The target was a DUF3558 domain-containing protein from Dactylosporangium.

Target sequence: MTLRTAVLSASVLLALAGCGDDPSGQAQQAETKRNGGLYDAVDVCGLATDDQLKAALGEAPGTKERRDTDSLKACAVDGASGDFYLFMVLVRPSMGAAQQVAYDKNAAKDAKSIDATTFSSVSDGEAHVETANGELVVRVSLVYYQDGGSITDGPAVVGRLHTLLGAITRKT

Starting minibinder: QESEELYERVQEALEKAEELAKKTNKNGKGFLYSLRQFLKKEEDPIFVLETLDFYIFILERALRKREKRKQQ

Structure prediction before any mutation:
Amino acid sequence: MTLRTAVLSASVLLALAGCGDDPSGQAQQAETKRNGGLYDAVDVCGLATDDQLKAALGEAPGTKERRDTDSLKACAVDGASGDFYLFMVLVRPSMGAAQQVAYDKNAAKDAKSIDATTFSSVSDGEAHVETANGELVVRVSLVYYQDGGSITDGPAVVGRLHTLLGAITRKT
Amino acid sequence: QESEELYERVQEALEKAEELAKKTNKNGKGFLYSLRQFLKKEEDPIFVLETLDFYIFILERALRKREKRKQQ
Repeated sequence: MTLRTAVLSASVLLALAGCGDDPSGQAQQAETKRNGGLYDAVDVCGLATDDQLKAALGEAPGTKERRDTDSLKACAVDGASGDFYLFMVLVRPSMGAAQQVAYDKNAAKDAKSIDATTFSSVSDGEAHVETANGELVVRVSLVYYQDGGSITDGPAVVGRLHTLLGAITRKT
Repeated sequence: QESEELYERVQEALEKAEELAKKTNKNGKGFLYSLRQFLKKEEDPIFVLETLDFYIFILERALRKREKRKQQ
């Protein structure tokens, strides 16, 4: 068995880093903030201001549309041009948020770590950033929906999405 | 039995997502490849179906927006 047994809990957190730099010296339970209850009440479309959405999209936001399920809540936001849309997604995974992000990173094409809990991925028509935030996973994606559209400046787009991801995580 | 029914629902949803991705020219290798790799490892079939429901939502939305632009 199993992914949850070995990889994330045993080798990374206990090995070397926690003891060296901090006088009290350990990863505290702060990495596991208990925000899963926020999921039931949250309106994901309300987690960002229009100014924050504009910054991420690179243009004024247009229509917003919600899609909520038991484990995944999403807000789709149109760009005013009609060329792009942006997703803000909140996930309450059954396996735990950090493990879910690790799975998502391993499945993503050309994923790059931003930090210990955060990765980005850019493909032809999509830029994606994702992090674990306590018990929840937060995802932000920008998708180019027209034929022939592609993400031409991946690092710049990732930077804009990462900024929005940070704003969402501060509210969850 | 029950797991066979969930597997069939997953397969049906995946086929729908794949068909929609082709219609929208969103059938990029990363998009559906990553989803399929995820689905092979995910142990919770209900979460799999919710994830597929989200992907179908994305793709149907893209088709609706393309259709609306043609009417303008």

All structures and binding outcomes described here were computed, and none was measured experimentally.

## Variant 1: Arg61

Aspartate in place of the binder's Arg61, in helix 3, was predicted to impair binding. Arginine had formed salt bridges with target Glu65 and Asp78 and rested against Ala76. Aspartate gained a hydrogen bond to target Tyr85 but lost those bridges and brought negative charge close to Glu65, probably turning attraction into repulsion. The starting sequence remained the working design.

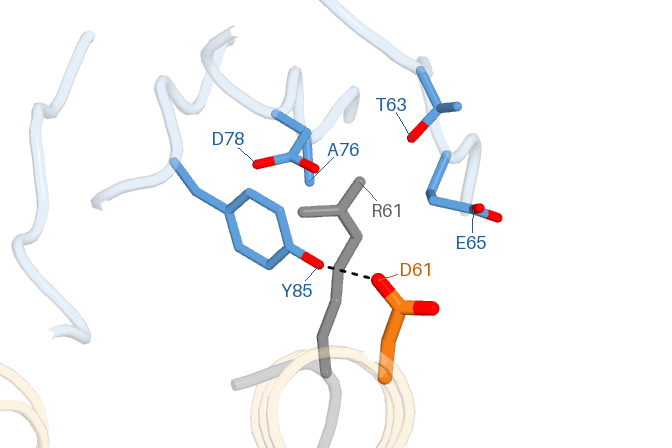
Aspartate (orange) in place of binder Arg61 (gray), with target residues including Glu65, Asp78 and Tyr85 in blue. In every panel, a dashed line is a polar contact in that particular model; the discussion ignores those that don't recur across predictions.

## Variant 2: Phe54

With leucine in place of Phe54, also in helix 3, computed binding went up. Leucine kept the ring's contacts with target Leu72, Ala74, Phe87 and Val89 and added Arg67, while binder Phe47 gained contact with Leu72. A smaller, branched side chain may have fitted this hydrophobic patch more comfortably. The mutation entered the working design.

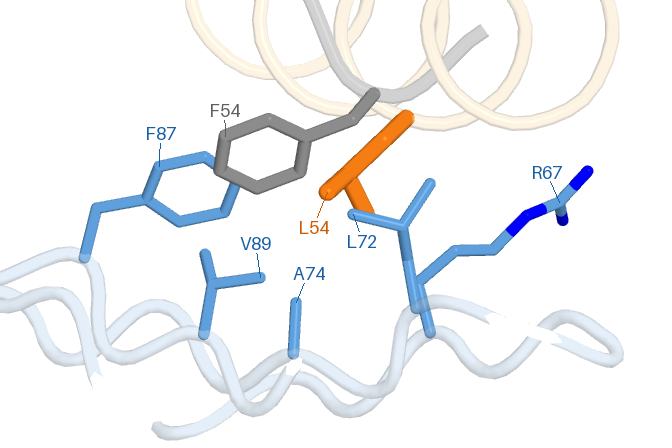
Leucine in place of binder Phe54, among target Arg67, Leu72, Ala74, Phe87 and Val89.

## Variant 3: Lys26

Glycine in place of Lys26, in a binder loop, left predicted binding essentially unchanged. Lysine had lain against target Gln146, whereas glycine found no lasting partner and the binder shifted. That contact apparently contributed little, and the mutation was not kept.

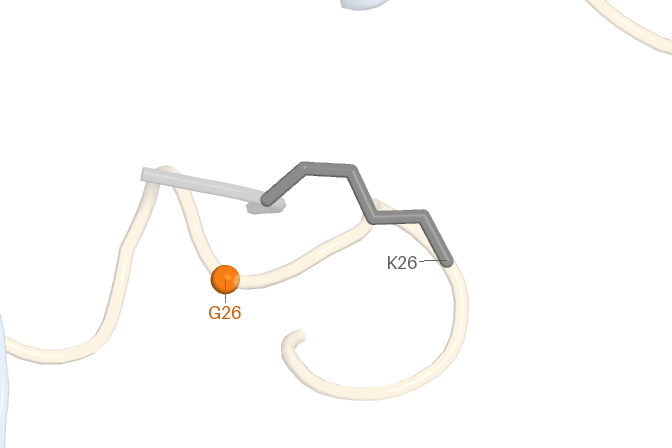
Glycine in place of binder Lys26, with the earlier binder superimposed on the new pose and no target residue near enough to show.

## Variant 4: Phe47

Predicted affinity was much lower with leucine in place of Phe47 in helix 3. The ring had spanned target Ser71, Leu72, Val91 and Gln100, but leucine reached only Val91, and binder Leu54 lost contact with target Phe87. The exchange that had helped at position 54 seemed to leave too little bulk here, so phenylalanine stayed.

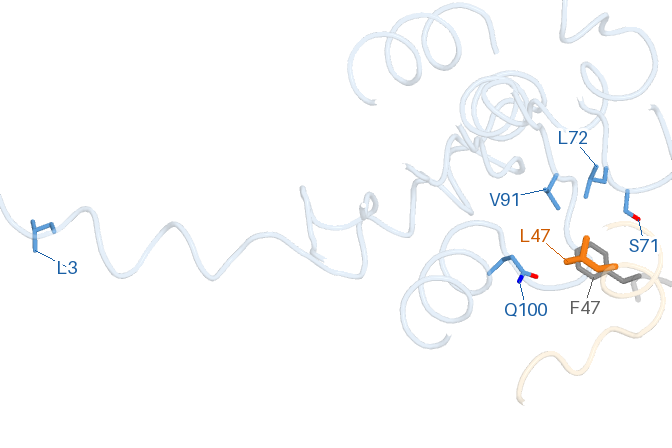
Leucine in place of binder Phe47, with target Ser71, Leu72, Val91 and Gln100.

## Variant 5: Lys41

Histidine in place of Lys41, in helix 2, made little difference to computed binding. Both side chains leaned on target Tyr103. The variant added a hydrogen bond to that tyrosine through the binder's backbone, without evident benefit, and lysine was retained.

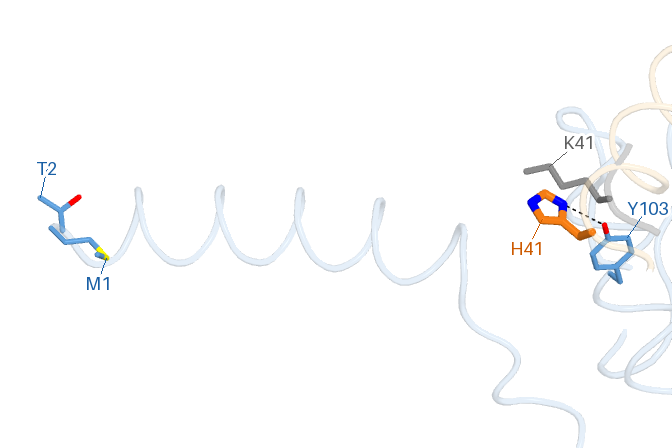
Histidine in place of binder Lys41, near target Met1, Thr2 and Tyr103.

## Variant 6: Asp53

The variant with tyrosine in place of Asp53, in helix 3, was expected to be a weaker binder. Aspartate had formed a salt bridge with target Arg67, which the neutral tyrosine only grazed. The larger side chain probably could not make up for the missing charge pair, and it was set aside.

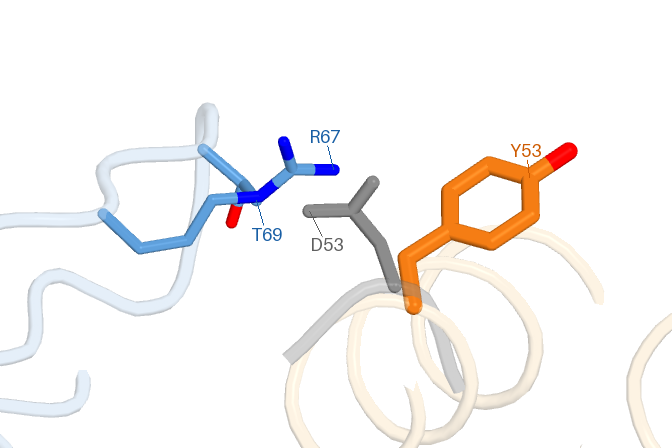
Tyrosine in place of binder Asp53, beside target Arg67 and Thr69.

## Variant 7: Lys41

Predicted binding held steady with leucine in place of the binder's Lys41. Leucine preserved the contact with target Tyr103 and extended it to Asn106 and Ala107. As with histidine, extra contact brought no clear gain, so the working design stayed as it was.

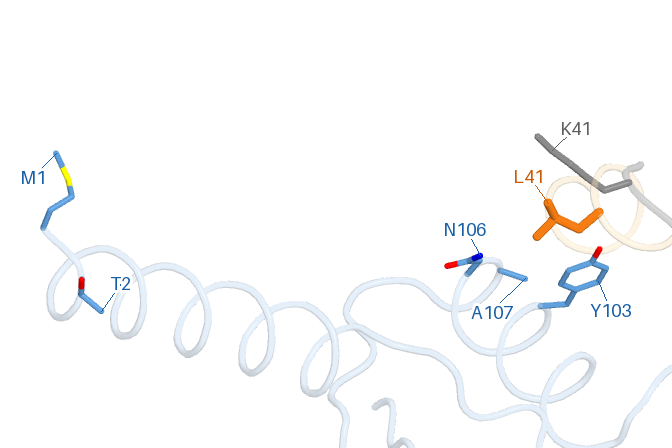
Leucine in place of binder Lys41, with target Tyr103, Asn106 and Ala107.

## Variant 8: Glu43

Asparagine in place of the loop residue Glu43 left predicted affinity about the same. Glutamate had no consistent partner, and asparagine merely brushed target Thr5. The binder moved and its Lys41 parted from target Tyr103, suggesting that this contact was dispensable. The mutation was not adopted.

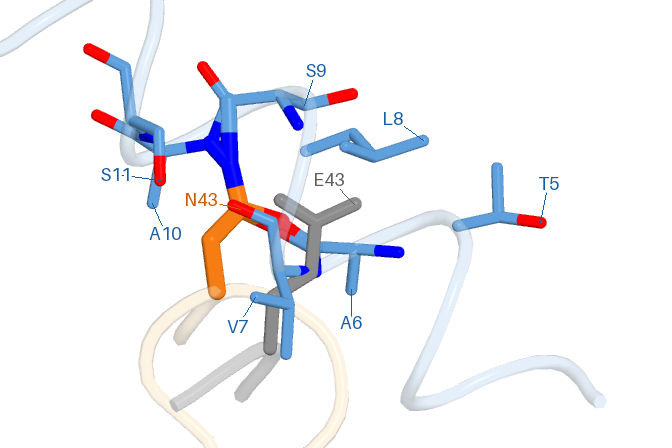
Asparagine in place of binder Glu43, alongside the target segment from Thr5 to Ser11.

## Variant 9: Asp44

Computed binding went down sharply with threonine in place of Asp44, in the same loop. Aspartate had only skimmed target Ser94, and threonine made no persistent contact, so the local contacts did not explain so large a drop. The effect may have been indirect: the binder shifted, separating its Leu54 from target Val89 and its Lys41 from target Tyr103. Aspartate stayed.

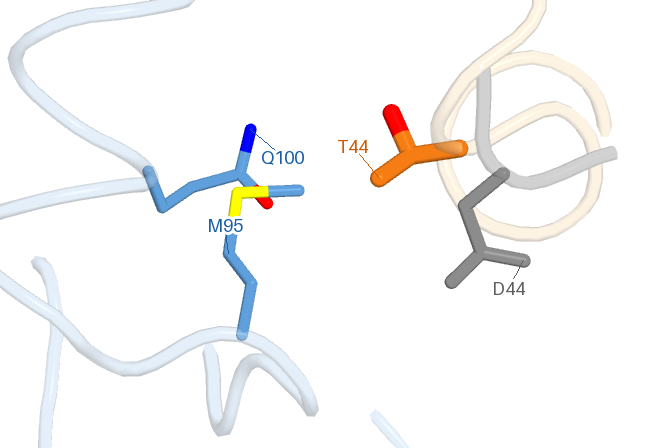
Threonine in place of binder Asp44, near target Met95 and Gln100, with the earlier binder overlaid on the new pose.

## Variant 10: Arg61

Asparagine in place of Arg61 was predicted to impair binding severely. It hydrogen-bonded to target Glu65 and touched Tyr85, but gave up arginine's salt bridges to Glu65 and Asp78 and its hydrogen bond to Tyr145. The binder also moved, and its Leu54 and Ile58 lost hydrophobic contacts. Since neutral and acidic replacements both fared poorly, this position probably depended on arginine's positive charge and reach. Arginine was retained.

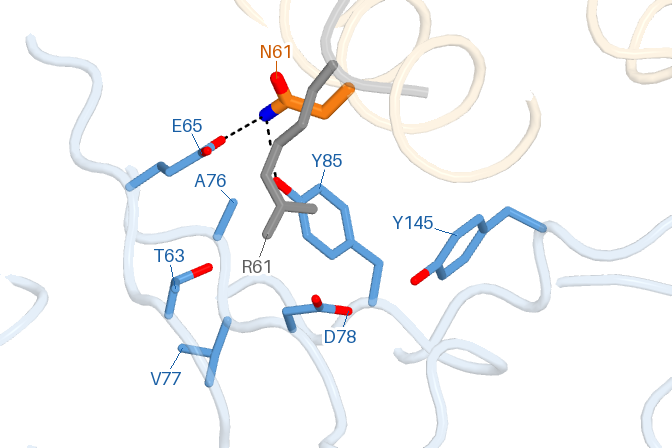
Asparagine in place of binder Arg61, with target Glu65, Asp78, Tyr85 and Tyr145.

## Variant 11: Glu43

With proline in place of Glu43, predicted binding was much as before. Unlike glutamate, proline rested against target Tyr103, and binder Asp44 gained a hydrogen bond to target Ser94. This loop position appeared tolerant of quite different side chains, but the mutation was not carried forward.

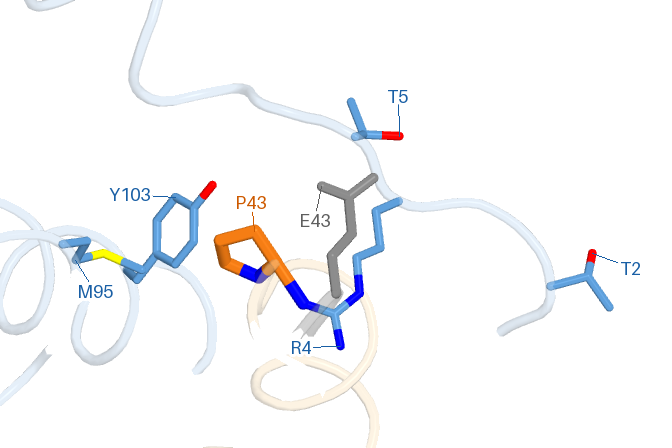
Proline in place of binder Glu43, near target Thr5, Met95 and Tyr103.

## Variant 12: Ile58

Leucine in place of Ile58, in helix 3, was predicted to improve binding. Both isomers sat against target Tyr85 and Phe87, but the binder settled differently. In helix 2, its Tyr33 met target Ser123, and the backbones of its Tyr33 and Ser34 hydrogen-bonded to target Glu126, although its Arg69 lost a bond to the backbone of target Gly82. Moving the side chain's branch point may have allowed helix 2 to engage more closely. Leu58 joined the working design.

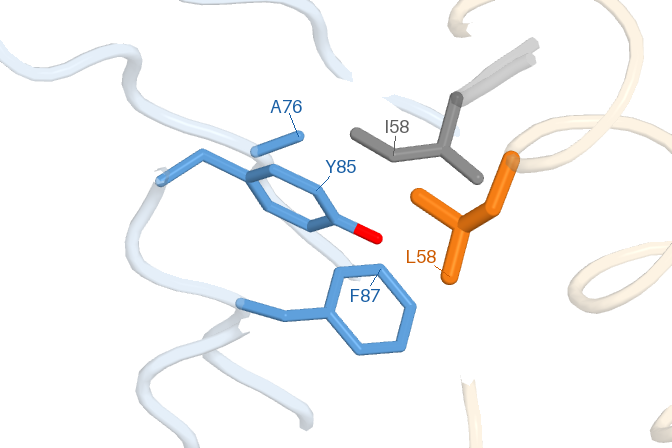
Leucine in place of binder Ile58, beside target Ala76, Tyr85 and Phe87.

## Variant 13: Phe31

Predicted affinity was higher with proline in place of Phe31, in the loop before helix 2. Phenylalanine had made only glancing contact with target Tyr144, whereas proline nestled against Val143 and Tyr144. The binder shifted, bringing its Leu32 onto Val143 while giving up a hydrogen bond from its Ser34 to target His128 and contact between its Phe47 and target Gln100. Proline's constrained backbone may have held the loop in a shape suited to this surface. The mutation was kept.

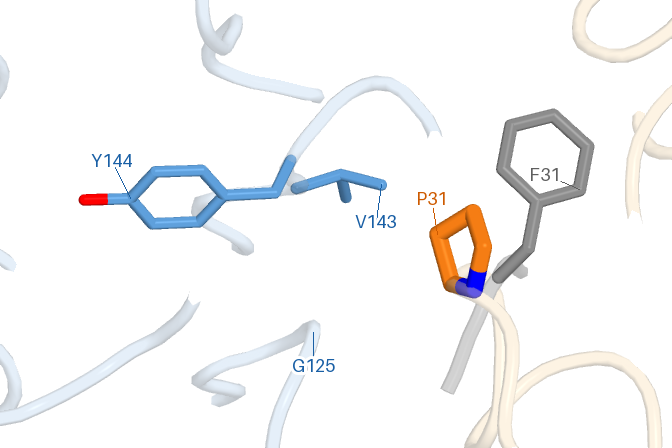
Proline in place of binder Phe31, with target Gly125, Val143 and Tyr144.

## Variant 14: Asn27

Lysine in place of the loop residue Asn27 had no appreciable effect on computed binding. Neither side chain engaged the target consistently. Elsewhere, binder Tyr33 gained a hydrogen bond to the backbone of target Lys109, while binder Pro31 lost contact with target Val143. Asparagine remained.

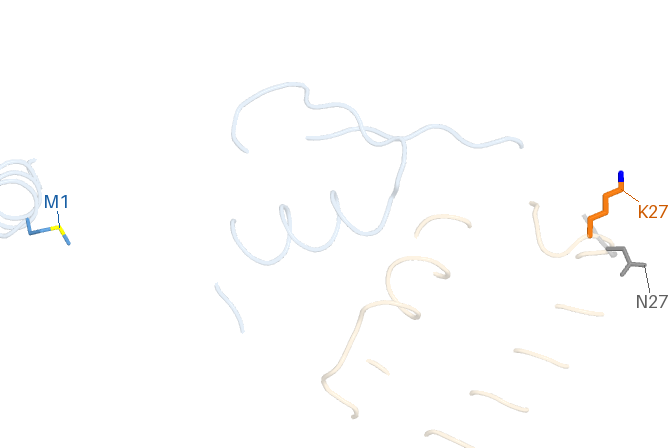
Lysine in place of binder Asn27, with target Met1.

## Variant 15: Phe57

Predicted binding was greatly reduced by valine in place of Phe57 in helix 3. The ring had lain across target Glu65 and Arg67, but valine touched only Arg67. The binder moved, and its Leu32, Tyr33 and Ser34 lost interactions with target Val143, Ser123 and Glu126, respectively. The broad ring may therefore have steadied distant parts of the interface, and it was retained.

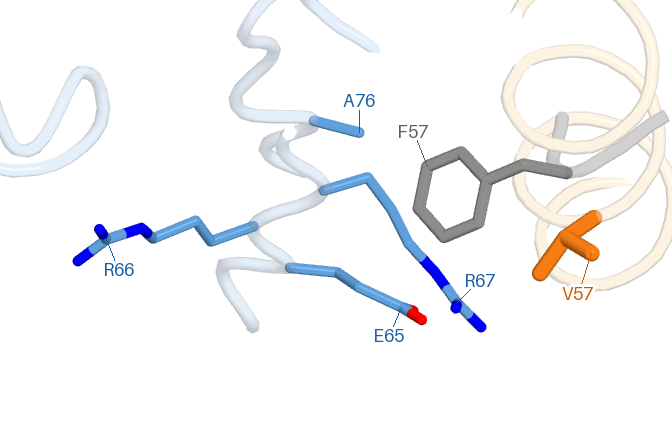
Valine in place of binder Phe57, near target Glu65, Arg66, Arg67 and Ala76.

## Variant 16: Phe57

The variant with threonine in place of Phe57 was expected to be a far weaker binder. Threonine also reached target Arg67 but not Glu65. The binder shifted again, losing contacts through its Leu32, Tyr33 and Ser34 and bringing its Glu50 near the like charge of target Asp70. New packing against target Leu72 and Phe87 did not compensate. Valine and threonine share a shape but differ in polarity, so loss of the large ring was the likely common cause. The mutation was discarded.

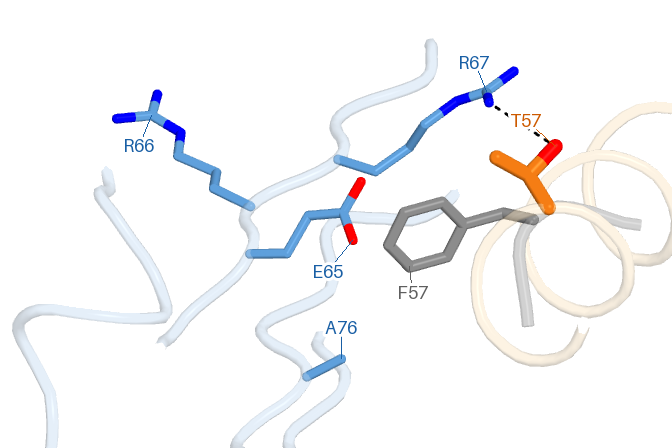
Threonine in place of binder Phe57, with target Glu65, Arg66, Arg67 and Ala76.

## What the predictions favored

The best design carried leucine in place of Phe54, leucine in place of Ile58 and proline in place of Phe31. Its interface was modelled with confidence, and its predicted binding was much better than that of the starting design.

Final sequence: QESEELYERVQEALEKAEELAKKTNKNGKGPLYSLRQFLKKEEDPIFVLETLDLYIFLLERALRKREKRKQQ

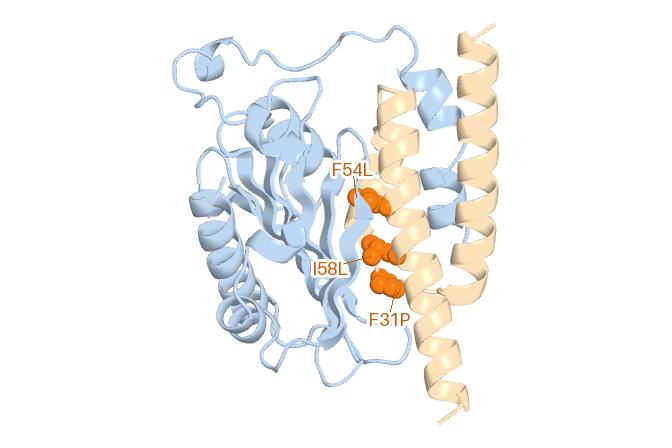
The final complex, with the target in pale blue, the binder in pale orange and the mutated side chains as orange spheres.

The predictions favored a hydrophobic face on binder helix 3, with side chains sized to each site. Leucine suited position 54, against target Leu72, Ala74, Phe87 and Val89, and position 58, against target Tyr85 and Phe87. Phenylalanine was preferred over the smaller residues tried at positions 47 and 57.

Around this face, the favored design paired opposite charges: binder Asp53 with target Arg67, and binder Arg61 with target Glu65 and Asp78. Binder Arg64 and Lys65 joined the same acidic patch, and binder Glu50 hydrogen-bonded to target Thr69 and Ser71, though no variant tested these positions. Beyond helix 3, proline at binder position 31 suited target Val143 and Tyr144, next to the contacts of helix 2 around target Glu126.

The computed results argued against shrinking binder Phe47 or Phe57, removing the charge of Asp53 or Arg61, or putting threonine in place of Asp44, despite that residue's faint contact. The mutations tried at binder positions 26, 27, 41 and 43 were tolerated but offered no predicted gain.